# Tuning a nanobody against a Sporomusa spore coat protein

The target is a spore coat protein from Sporomusa, or possibly one domain of it.

Target sequence: MNQTIPNSLTDRDIVMNMLKDSKFALNSMSMALMETTNSQLRDIITNDFMASINEHYALSDLAISKQWYMAYLTPQEQLRNQLLLINQTNNI

Starting nanobody, numbered sequentially along the chain rather than by an antibody scheme: QVQLQESGGGLVQAGGSLRLSCTYSGQSFGFSIMGWFRQAPGKERETVATILTTLGSTQYADAVKGRFTISRDNAKDTVYLEMNSLKPEDTAVYYCASFSLRSGDSLWDNWGQGTQVTVSS

In silico complex, binder last:
């Protein structure tokens, strides 16, 4: 059977896209925390940030266990692979 | 023990709107991926929309982008599917499902019984 079905969402697609969204959200929350001077807003953002970190690690561990995500690479190798992927799709 | 219950299905005219609800009980649904799926007669079940309960990140099938919106209310352990601009091809049984990130075992390990959505012209 042909596995490539236009418009279908596979579990791998879902998890990997959620990992991408989680990375952007965590970066945004860290910037918001650095800019925030209101203590109540700091508490809200800190709680959301910590929950999102835990969720990110659960998603990452799932992707590793399913072999959707390259495991056991050094941080340098992981960064190199990300740079190669960007160069293939975006001409940077 | 986790249970999912869908509601809000029914008959609607083309161009109309429906809102489906899925209530998650037995445990808090936090730390989960929730999804809406549909199955039309004679067709395979397909993913419609998913949401990551903590972050709120969403994904949509191309066929429903711009017309359907998934959302969650963590205080009520409820996920919604707002369906607008409905078409006859949206006719299907709609299922809610959950994937607990805590277990790490099977994907989509809990399913509701389904709710019928019928769109007539």
């Amino acid at each position: 059977m042909n596995q490539t079905i236009p418009n279908s969402l596979t579990d791998r697609d879902i998890v990997m896209n959620m990992l991408k969204d989680s990375k952007f959200a965590l970066n945004s929350m860290s910037m918001a925390l650095m800019e925030t001077t209101n203590s109540q807003l700091r508490d809200i953002i800190t709680n959301d940030f910590m929950a999102s970190i835990n969720e990110h690690y659960a998603l990452s561990d799932l992707a590793i266990s399913k072999q959707w995500y390259m495991a056991y690479l050094t941080p340098q190798e992981q960064l190199r692979n990300q740079l190669l992927l960007i160069n293939q799709t975006n001409n940077i | 023990q986790v249970q999912l219950q869908e509601s809000g299905g029914g008959l609607v005219q083309a161009g109309g709107s429906l809102r489906l609800s899925c209530t998650y009980s037995g445990q808090s649904f936090g730390f989960s991926i929730m999804g809406w799926f549909r199955q039309a007669p004679g067709k395979e079940r397909e993913t419609v929309a998913t949401i990551l309960t903590t972050l709120g990140s969403t994904q949509y099938a191309d066929a429903v982008k711009g017309r359907f919106t998934i959302s969650r209310d963590n205080a009520k352990d409820t996920v919604y599917l707002e369906m607008n601009s409905l078409k006859p091809e949206d006719t299907a049984v709609y299922y809610c499902a959950s994937f607990s990130l805590r277990s790490g075992d099977s994907l989509w390990d809990n399913w509701g019984q389904g709710t019928q959505v019928t769109v007539s012209s």

All structures and binding effects described here are computed predictions, not laboratory measurements.

## 1. What does L52V do in CDR2?

Result: The replacement is predicted to be strongly deleterious, so the starting design remains the current lead.

The binder's L52 rests against target M18, E55 and L59. Valine is a carbon shorter and reaches only M18. Binder Q59 picks up contact with target I14, but binder F31 loses target N54, and binder T54 loses target A51 and its backbone hydrogen bond to E55. Leucine's reach probably helps seat its neighbours.

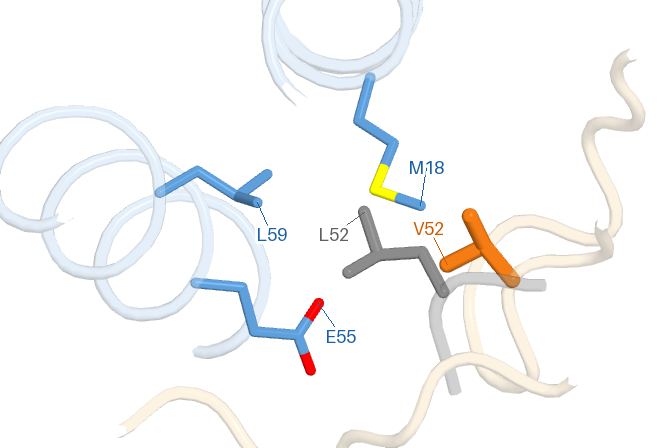
L52V beside target M18, E55 and L59, with the old side chain in gray, the new one in orange and target residues in blue. Throughout, dashed lines are the polar contacts of just the one model drawn; a bond that most other predictions lack is treated as absent in the text.

## 2. How do D105K and W108G fare in CDR3?

Result: Together they bring a large predicted loss and are dropped.

In the current lead, the backbone of D105 hydrogen-bonds to target K66, and W108 hydrogen-bonds to target D11. The variant cannot be placed reliably on the target. Glycine removes tryptophan's ring and its hydrogen bond donor, while lysine brings positive charge near K66. Either could be responsible.

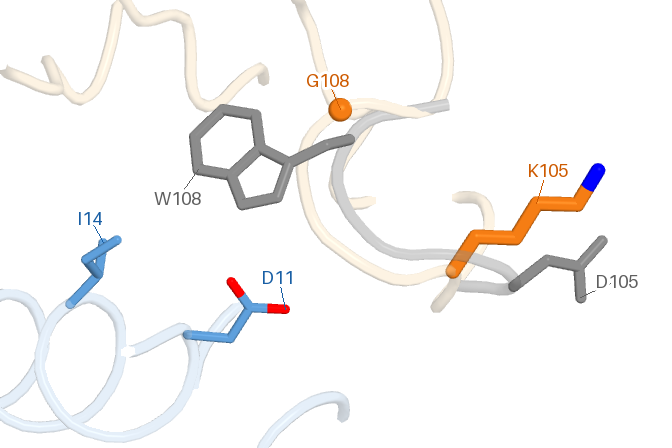
W108G and D105K, shown with target D11 and I14.

## 3. What happens with S57Q in CDR2?

Result: This variant is predicted to destabilize the complex substantially, and serine stays.

The binder's S57 lies against target D21 and hydrogen-bonds to it. Glutamine keeps the touch but loses the bond. Binder F31, L52 and T54 also let go of target N54, L59 and A51, respectively. The spacing seems to suit a short hydroxyl, with a longer side chain disturbing the surrounding fit.

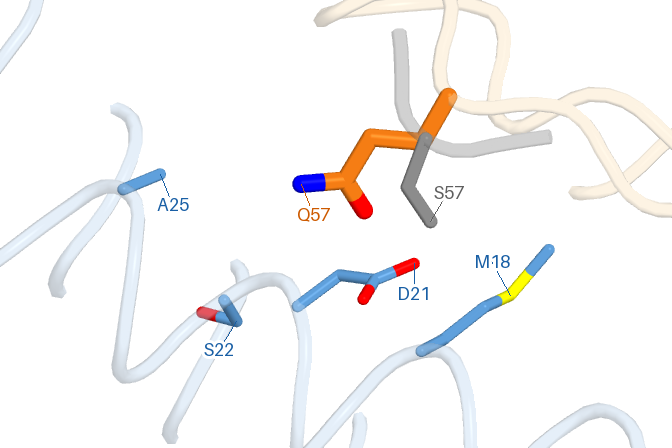
S57Q near target M18, D21, S22 and A25.

## 4. What is the effect of L107I in CDR3?

Result: The replacement is predicted to be neutral, and the current lead keeps leucine.

Both isomers sit against target D11, K66 and W68. They are alike in volume and hydrophobicity but branch at different carbons, a difference this patch apparently accommodates.

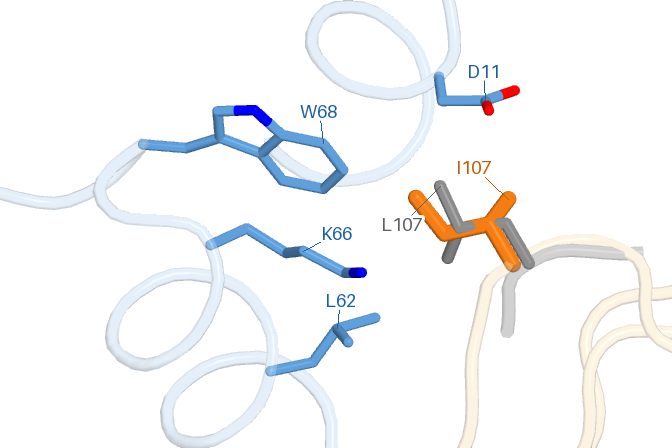
L107I among target D11, L62, K66 and W68.

## 5. How does CDR2 respond to T50L?

Result: Leucine is predicted to be highly damaging and is not kept.

The binder's T50 meets target I14, a hydrophobic helix residue that might seem a natural partner for leucine. Yet the variant has no dependable binding pose. One plausible reading is that there is room here for threonine and little more.

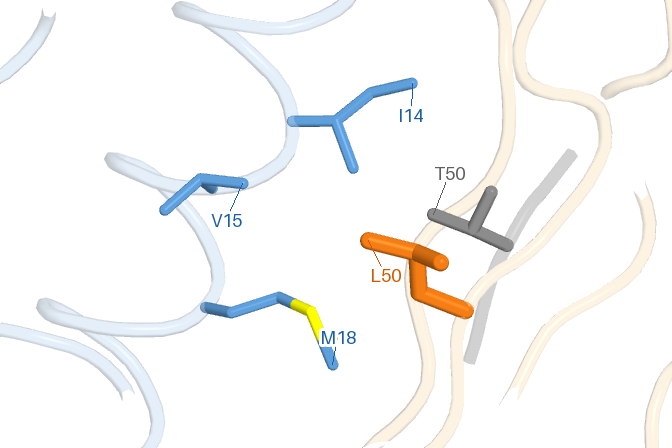
T50L with target I14, V15 and M18.

## 6. What do T50Y and T54D do together in CDR2?

Result: The predicted loss is large, and neither is carried forward.

Before the change, binder T50 touches target I14, while binder T54 touches target A51 and E55, hydrogen-bonding to E55 through both side chain and backbone. Afterwards the pose is too uncertain to read. Tyrosine may crowd I14 and aspartate may repel E55, but this variant cannot separate those effects.

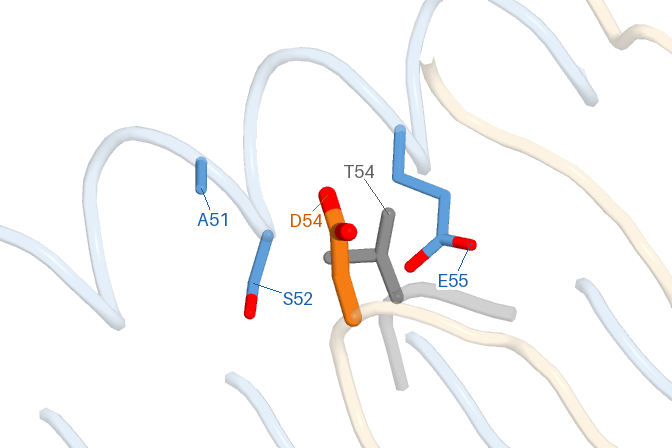
T54D beside target A51, S52 and E55.

## 7. How does S57R fare in CDR2?

Result: Arginine is predicted to be strongly deleterious, leaving the current lead unchanged.

Trading serine's hydrogen bond to target D21 for a salt bridge sounds attractive, but no trustworthy pose emerges. As with glutamine, length is a likely problem. A complementary charge is of little use if the side chain carrying it cannot fit.

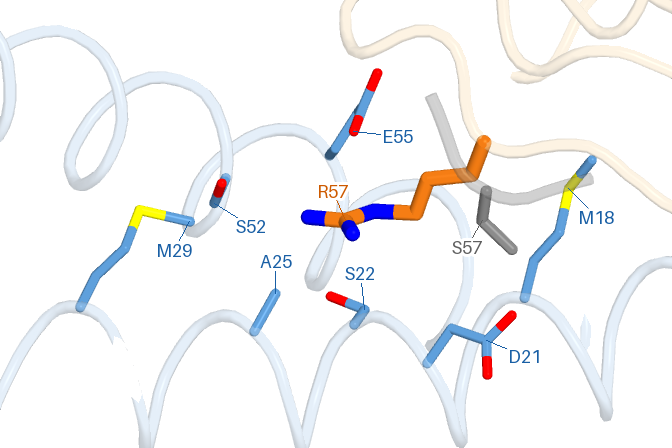
S57R with target residues including M18, D21, A25 and E55.

## 8. What comes of G30S in CDR1 with G104R in CDR3?

Result: The pair is predicted to be beneficial, and this variant becomes the current lead.

Neither glycine has a consistent target contact, nor does the new S30. The binder's R104 only grazes target S65 and K66, and neighbouring D105 loses its backbone hydrogen bond to K66. These contacts do not explain the gain. Replacing glycines might make the loops less flexible, but neither replacement can be credited alone.

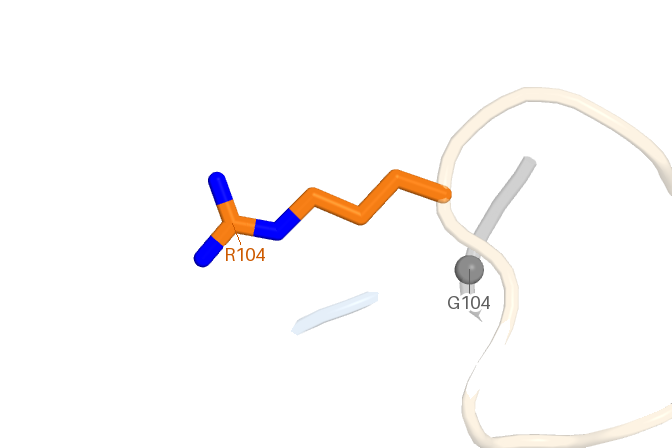
G104R, with no target residue close enough to be drawn.

## 9. What is the effect of L52I in CDR2?

Result: A large loss is predicted against the current lead, so L52 stays.

Leucine spans target M18, E55 and L59, whereas with isoleucine the nanobody finds no reliable placement. Isoleucine matches leucine's volume but, like valine, branches right beside the backbone. Taken together, the two variants suggest that shape matters here as well as hydrophobicity.

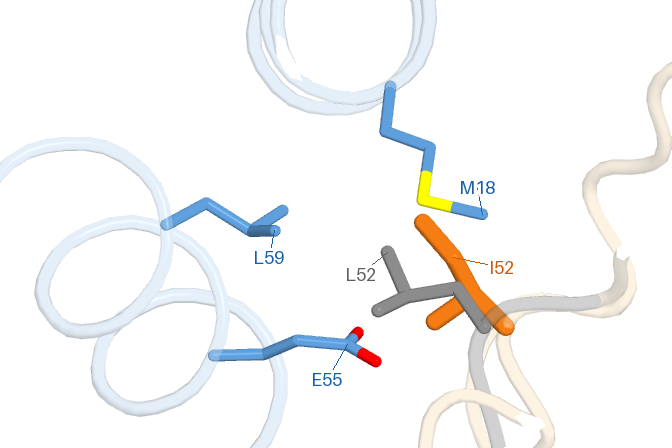
L52I beside target M18, E55 and L59.

## 10. How do T53S in CDR2 and W108D in CDR3 fare?

Result: This combination is predicted to be severely damaging and is discarded.

Binder position 53 just brushes target E55 with either side chain. At 108, aspartate loses tryptophan's hydrogen bond to target D11 and finds no lasting partner. Binder R104 gains a salt bridge to target D61, but binder Q59 and F99 lose target L9 and L62, respectively. Replacing a donor to D11 with an acid is the likelier cause, though it is not tested alone.

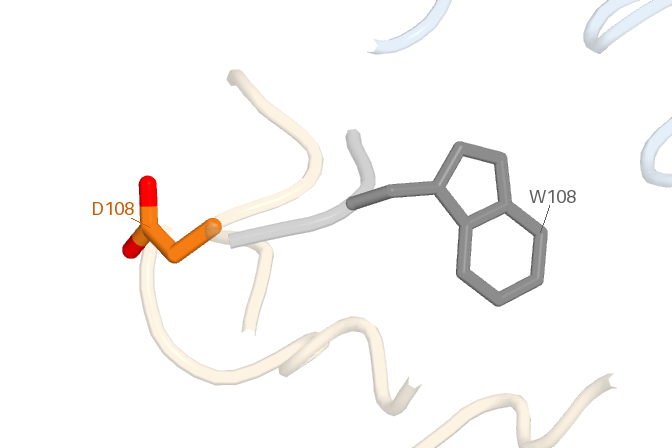
W108D, with the old binder laid onto the new pose and no target residue close enough to be drawn.

## 11. What does T50Y do by itself in CDR2?

Result: Tyrosine is predicted to destabilize the complex greatly, and threonine is retained.

Threonine's contact with target I14 gives way to an uncertain pose for the whole nanobody. T50Y therefore does not need T54D to cause a predicted loss. As with leucine, excess bulk beside I14 is a reasonable explanation.

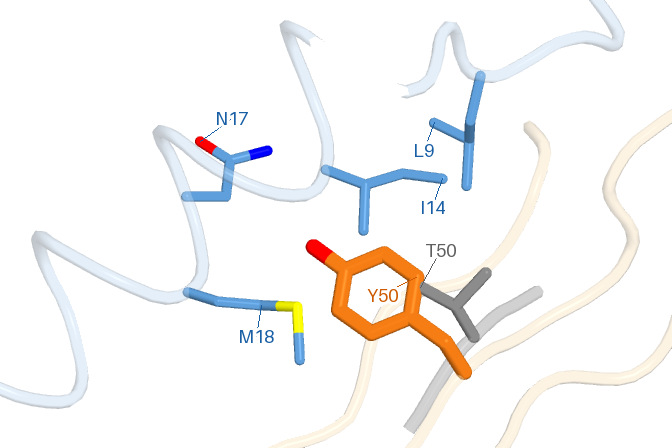
T50Y among target L9, I14, N17 and M18.

## 12. How does CDR3 respond to F99L?

Result: The replacement is predicted to be tolerated, with no clear change, and the current lead keeps F99.

Phenylalanine leans on target L62, which the smaller leucine scarcely reaches. Since loosening this contact makes little difference, the aromatic ring is probably not a major anchor.

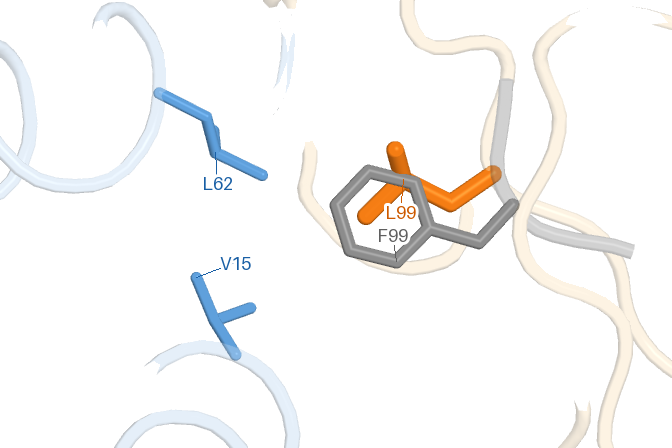
F99L near target V15 and L62.

## 13. What happens with T50I in CDR2 and W108Y in CDR3?

Result: The variant suffers a large predicted loss and is set aside.

The nanobody adopts a different pose, with binder I50 meeting target I5 where threonine met I14. Binder Y108 has no persistent contact in place of tryptophan's hydrogen bond to target D11. Both replacements look conservative, preserving branching at 50 and an aromatic donor at 108, yet together they fail to preserve the binding mode. Their separate shares are unknown.

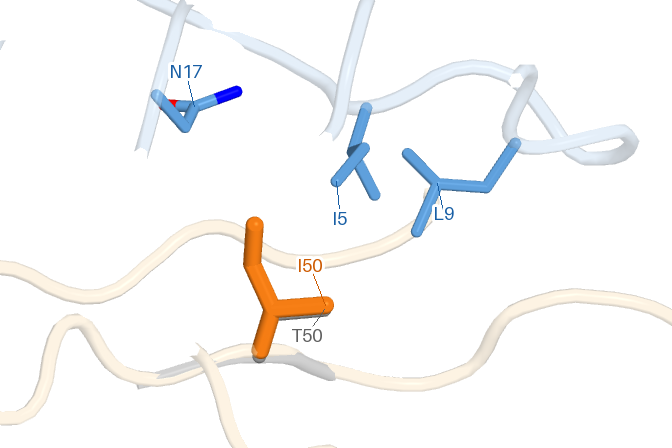
T50I with target I5, L9 and N17, the old binder laid onto the new pose.

## 14. What comes of L52P in CDR2 with D105S in CDR3?

Result: These replacements are predicted to be deleterious, and both are dropped.

Proline gives up leucine's contacts with target M18, E55 and L59, and serine loses aspartate's faint touch on target K66. The pose shifts: binder S57 gains hydrogen bonds to target N17 and D21, and binder Q59 to the backbone of target I14. Meanwhile, binder F31 and T54 loosen from the target helix carrying A51, N54 and E55. The new polar contacts apparently cannot make up for the lost packing.

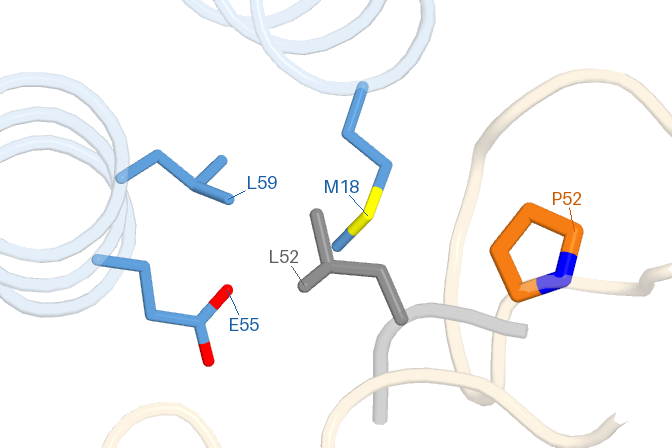
L52P beside target M18, E55 and L59.

## 15. What does F31T do in CDR1?

Result: Threonine brings a predicted loss, so F31 remains.

The phenylalanine ring lies against target N54 and E55, while threonine holds no steady contact. Binder L52 also loses target L59, and binder T54 loses target A51 and its backbone hydrogen bond to E55. A broad ring can cover even polar residues, and this one may help hold CDR2 against the same helix.

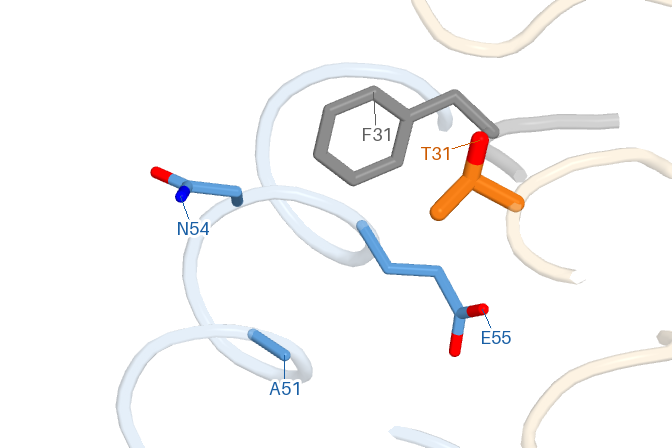
F31T near target A51, N54 and E55.

## 16. How does T54G fare in CDR2?

Result: Glycine is predicted to be advantageous and joins G30S and G104R in the current lead.

The binder loses threonine's packing against target A51 and E55 and its side-chain hydrogen bond to E55, keeping only the backbone bond. Binder L101 also loses target L59. The contacts alone do not account for the gain. Glycine may let the loop turn with less strain while keeping its backbone aimed at E55.

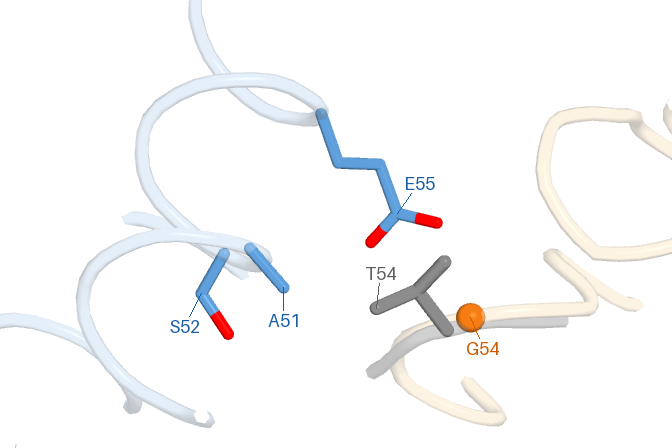
T54G beside target A51, S52 and E55.

## 17. What is the effect of F31W in CDR1 with S57D in CDR2?

Result: The pair is predicted to be highly damaging and is not carried forward.

In the current lead, F31 covers target N54, E55 and A58, but the larger tryptophan meets only N54. At binder position 57, aspartate replaces the hydrogen bond to target D21 with a close approach of negative charges, and binder L55 loses contact with D21. Repulsion and a poorer ring fit could both contribute.

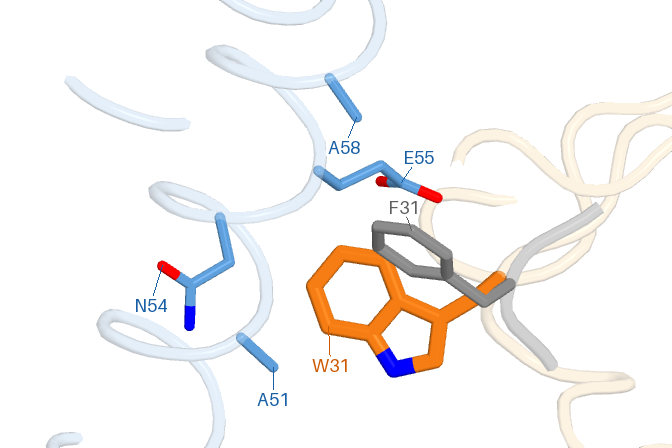
F31W with target A51, N54, E55 and A58.

## 18. What happens with G54D in CDR2 and L107Y in CDR3?

Result: A large predicted loss leaves the current lead as it is.

Binder D54 presses against target E55, setting acid beside acid without glycine's backbone hydrogen bond. Binder L107 touches target D11, L62, K66 and W68, of which tyrosine keeps only K66. Binder L101 regains target L59, apparently too little to compensate. Either the like charges or the thinner CDR3 packing could explain the loss.

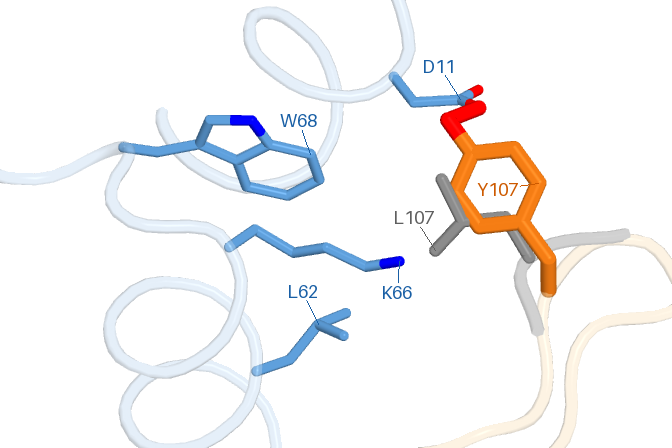
L107Y among target D11, L62, K66 and W68.

## 19. How does CDR3 respond to L107F?

Result: Phenylalanine is predicted to stabilize the complex and enters the current lead.

The ring keeps leucine's contacts with target D11, L62 and W68, gives up K66 and reaches V15. Binder S57 and Q59 also settle against target M18. Phenylalanine seems to fill this largely hydrophobic patch more fully than leucine or isoleucine. Tyrosine's extra hydroxyl may be hard to accommodate here, although G54D clouds that comparison.

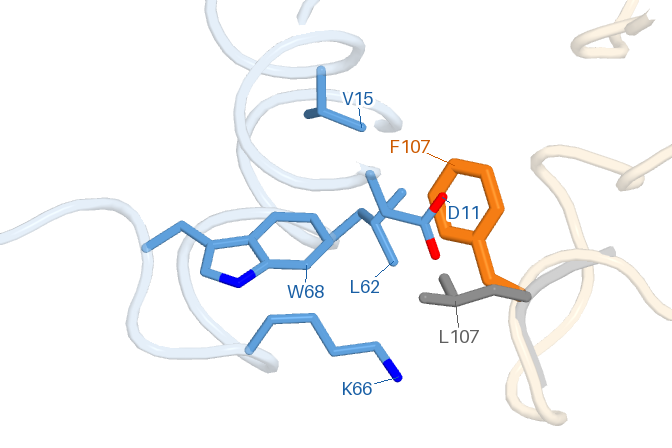
L107F among target D11, V15, L62, K66 and W68.

## What does this target want from a binder?

The best design carries G30S, T54G, G104R and L107F. It shows a large predicted gain over the starting nanobody, and its interface is modelled with confidence.

Final sequence: QVQLQESGGGLVQAGGSLRLSCTYSGQSFSFSIMGWFRQAPGKERETVATILTGLGSTQYADAVKGRFTISRDNAKDTVYLEMNSLKPEDTAVYYCASFSLRSRDSFWDNWGQGTQVTVSS

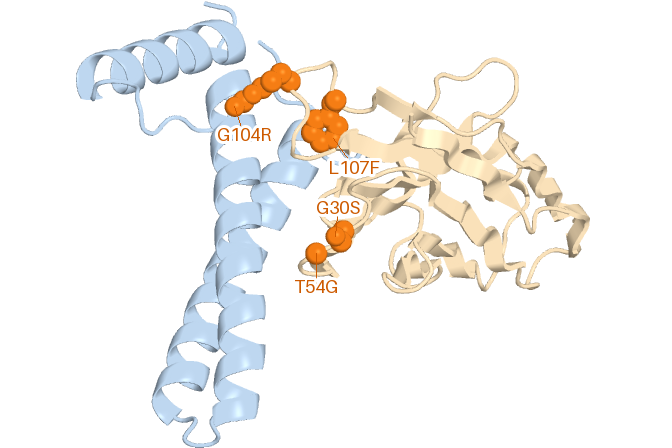
The whole final complex, with the target in pale blue, the binder in pale orange and side chains that differ from the start as orange spheres.

The predictions favor a closely fitted CDR2 against the target's helices. Binder position 52 does best with leucine across target M18, E55 and L59, and even valine or isoleucine brings a large predicted loss. Small residues are preferred around it: threonine at 50 against target I14, serine at 57 bonding to target D21, and glycine at 54 offering its backbone to target E55. Binder I33, T47, L55, Q59 and L101 also line the interface, but their preferences are untested.

Beyond CDR2, the predictions favor particular aromatic side chains: phenylalanine at 31 over target N54, E55 and A58, and phenylalanine at 107 against target V15, L62 and W68. Tryptophan at 108, bonded to target D11, looks worth keeping, although it is only ever replaced alongside another residue. Position 99 accepts phenylalanine or leucine, and S30 and R104 are favored as a pair despite making little contact.

The predictions argue against larger side chains at 50 and 57, even when hydrophobicity or charge looks complementary. They also suggest, from paired replacements only, keeping acidic residues out of binder positions 54, 57 and 108, which face the target's own acids E55, D21 and D11. At those sites, the favored partner is an uncharged hydrogen bond donor that fits the available space.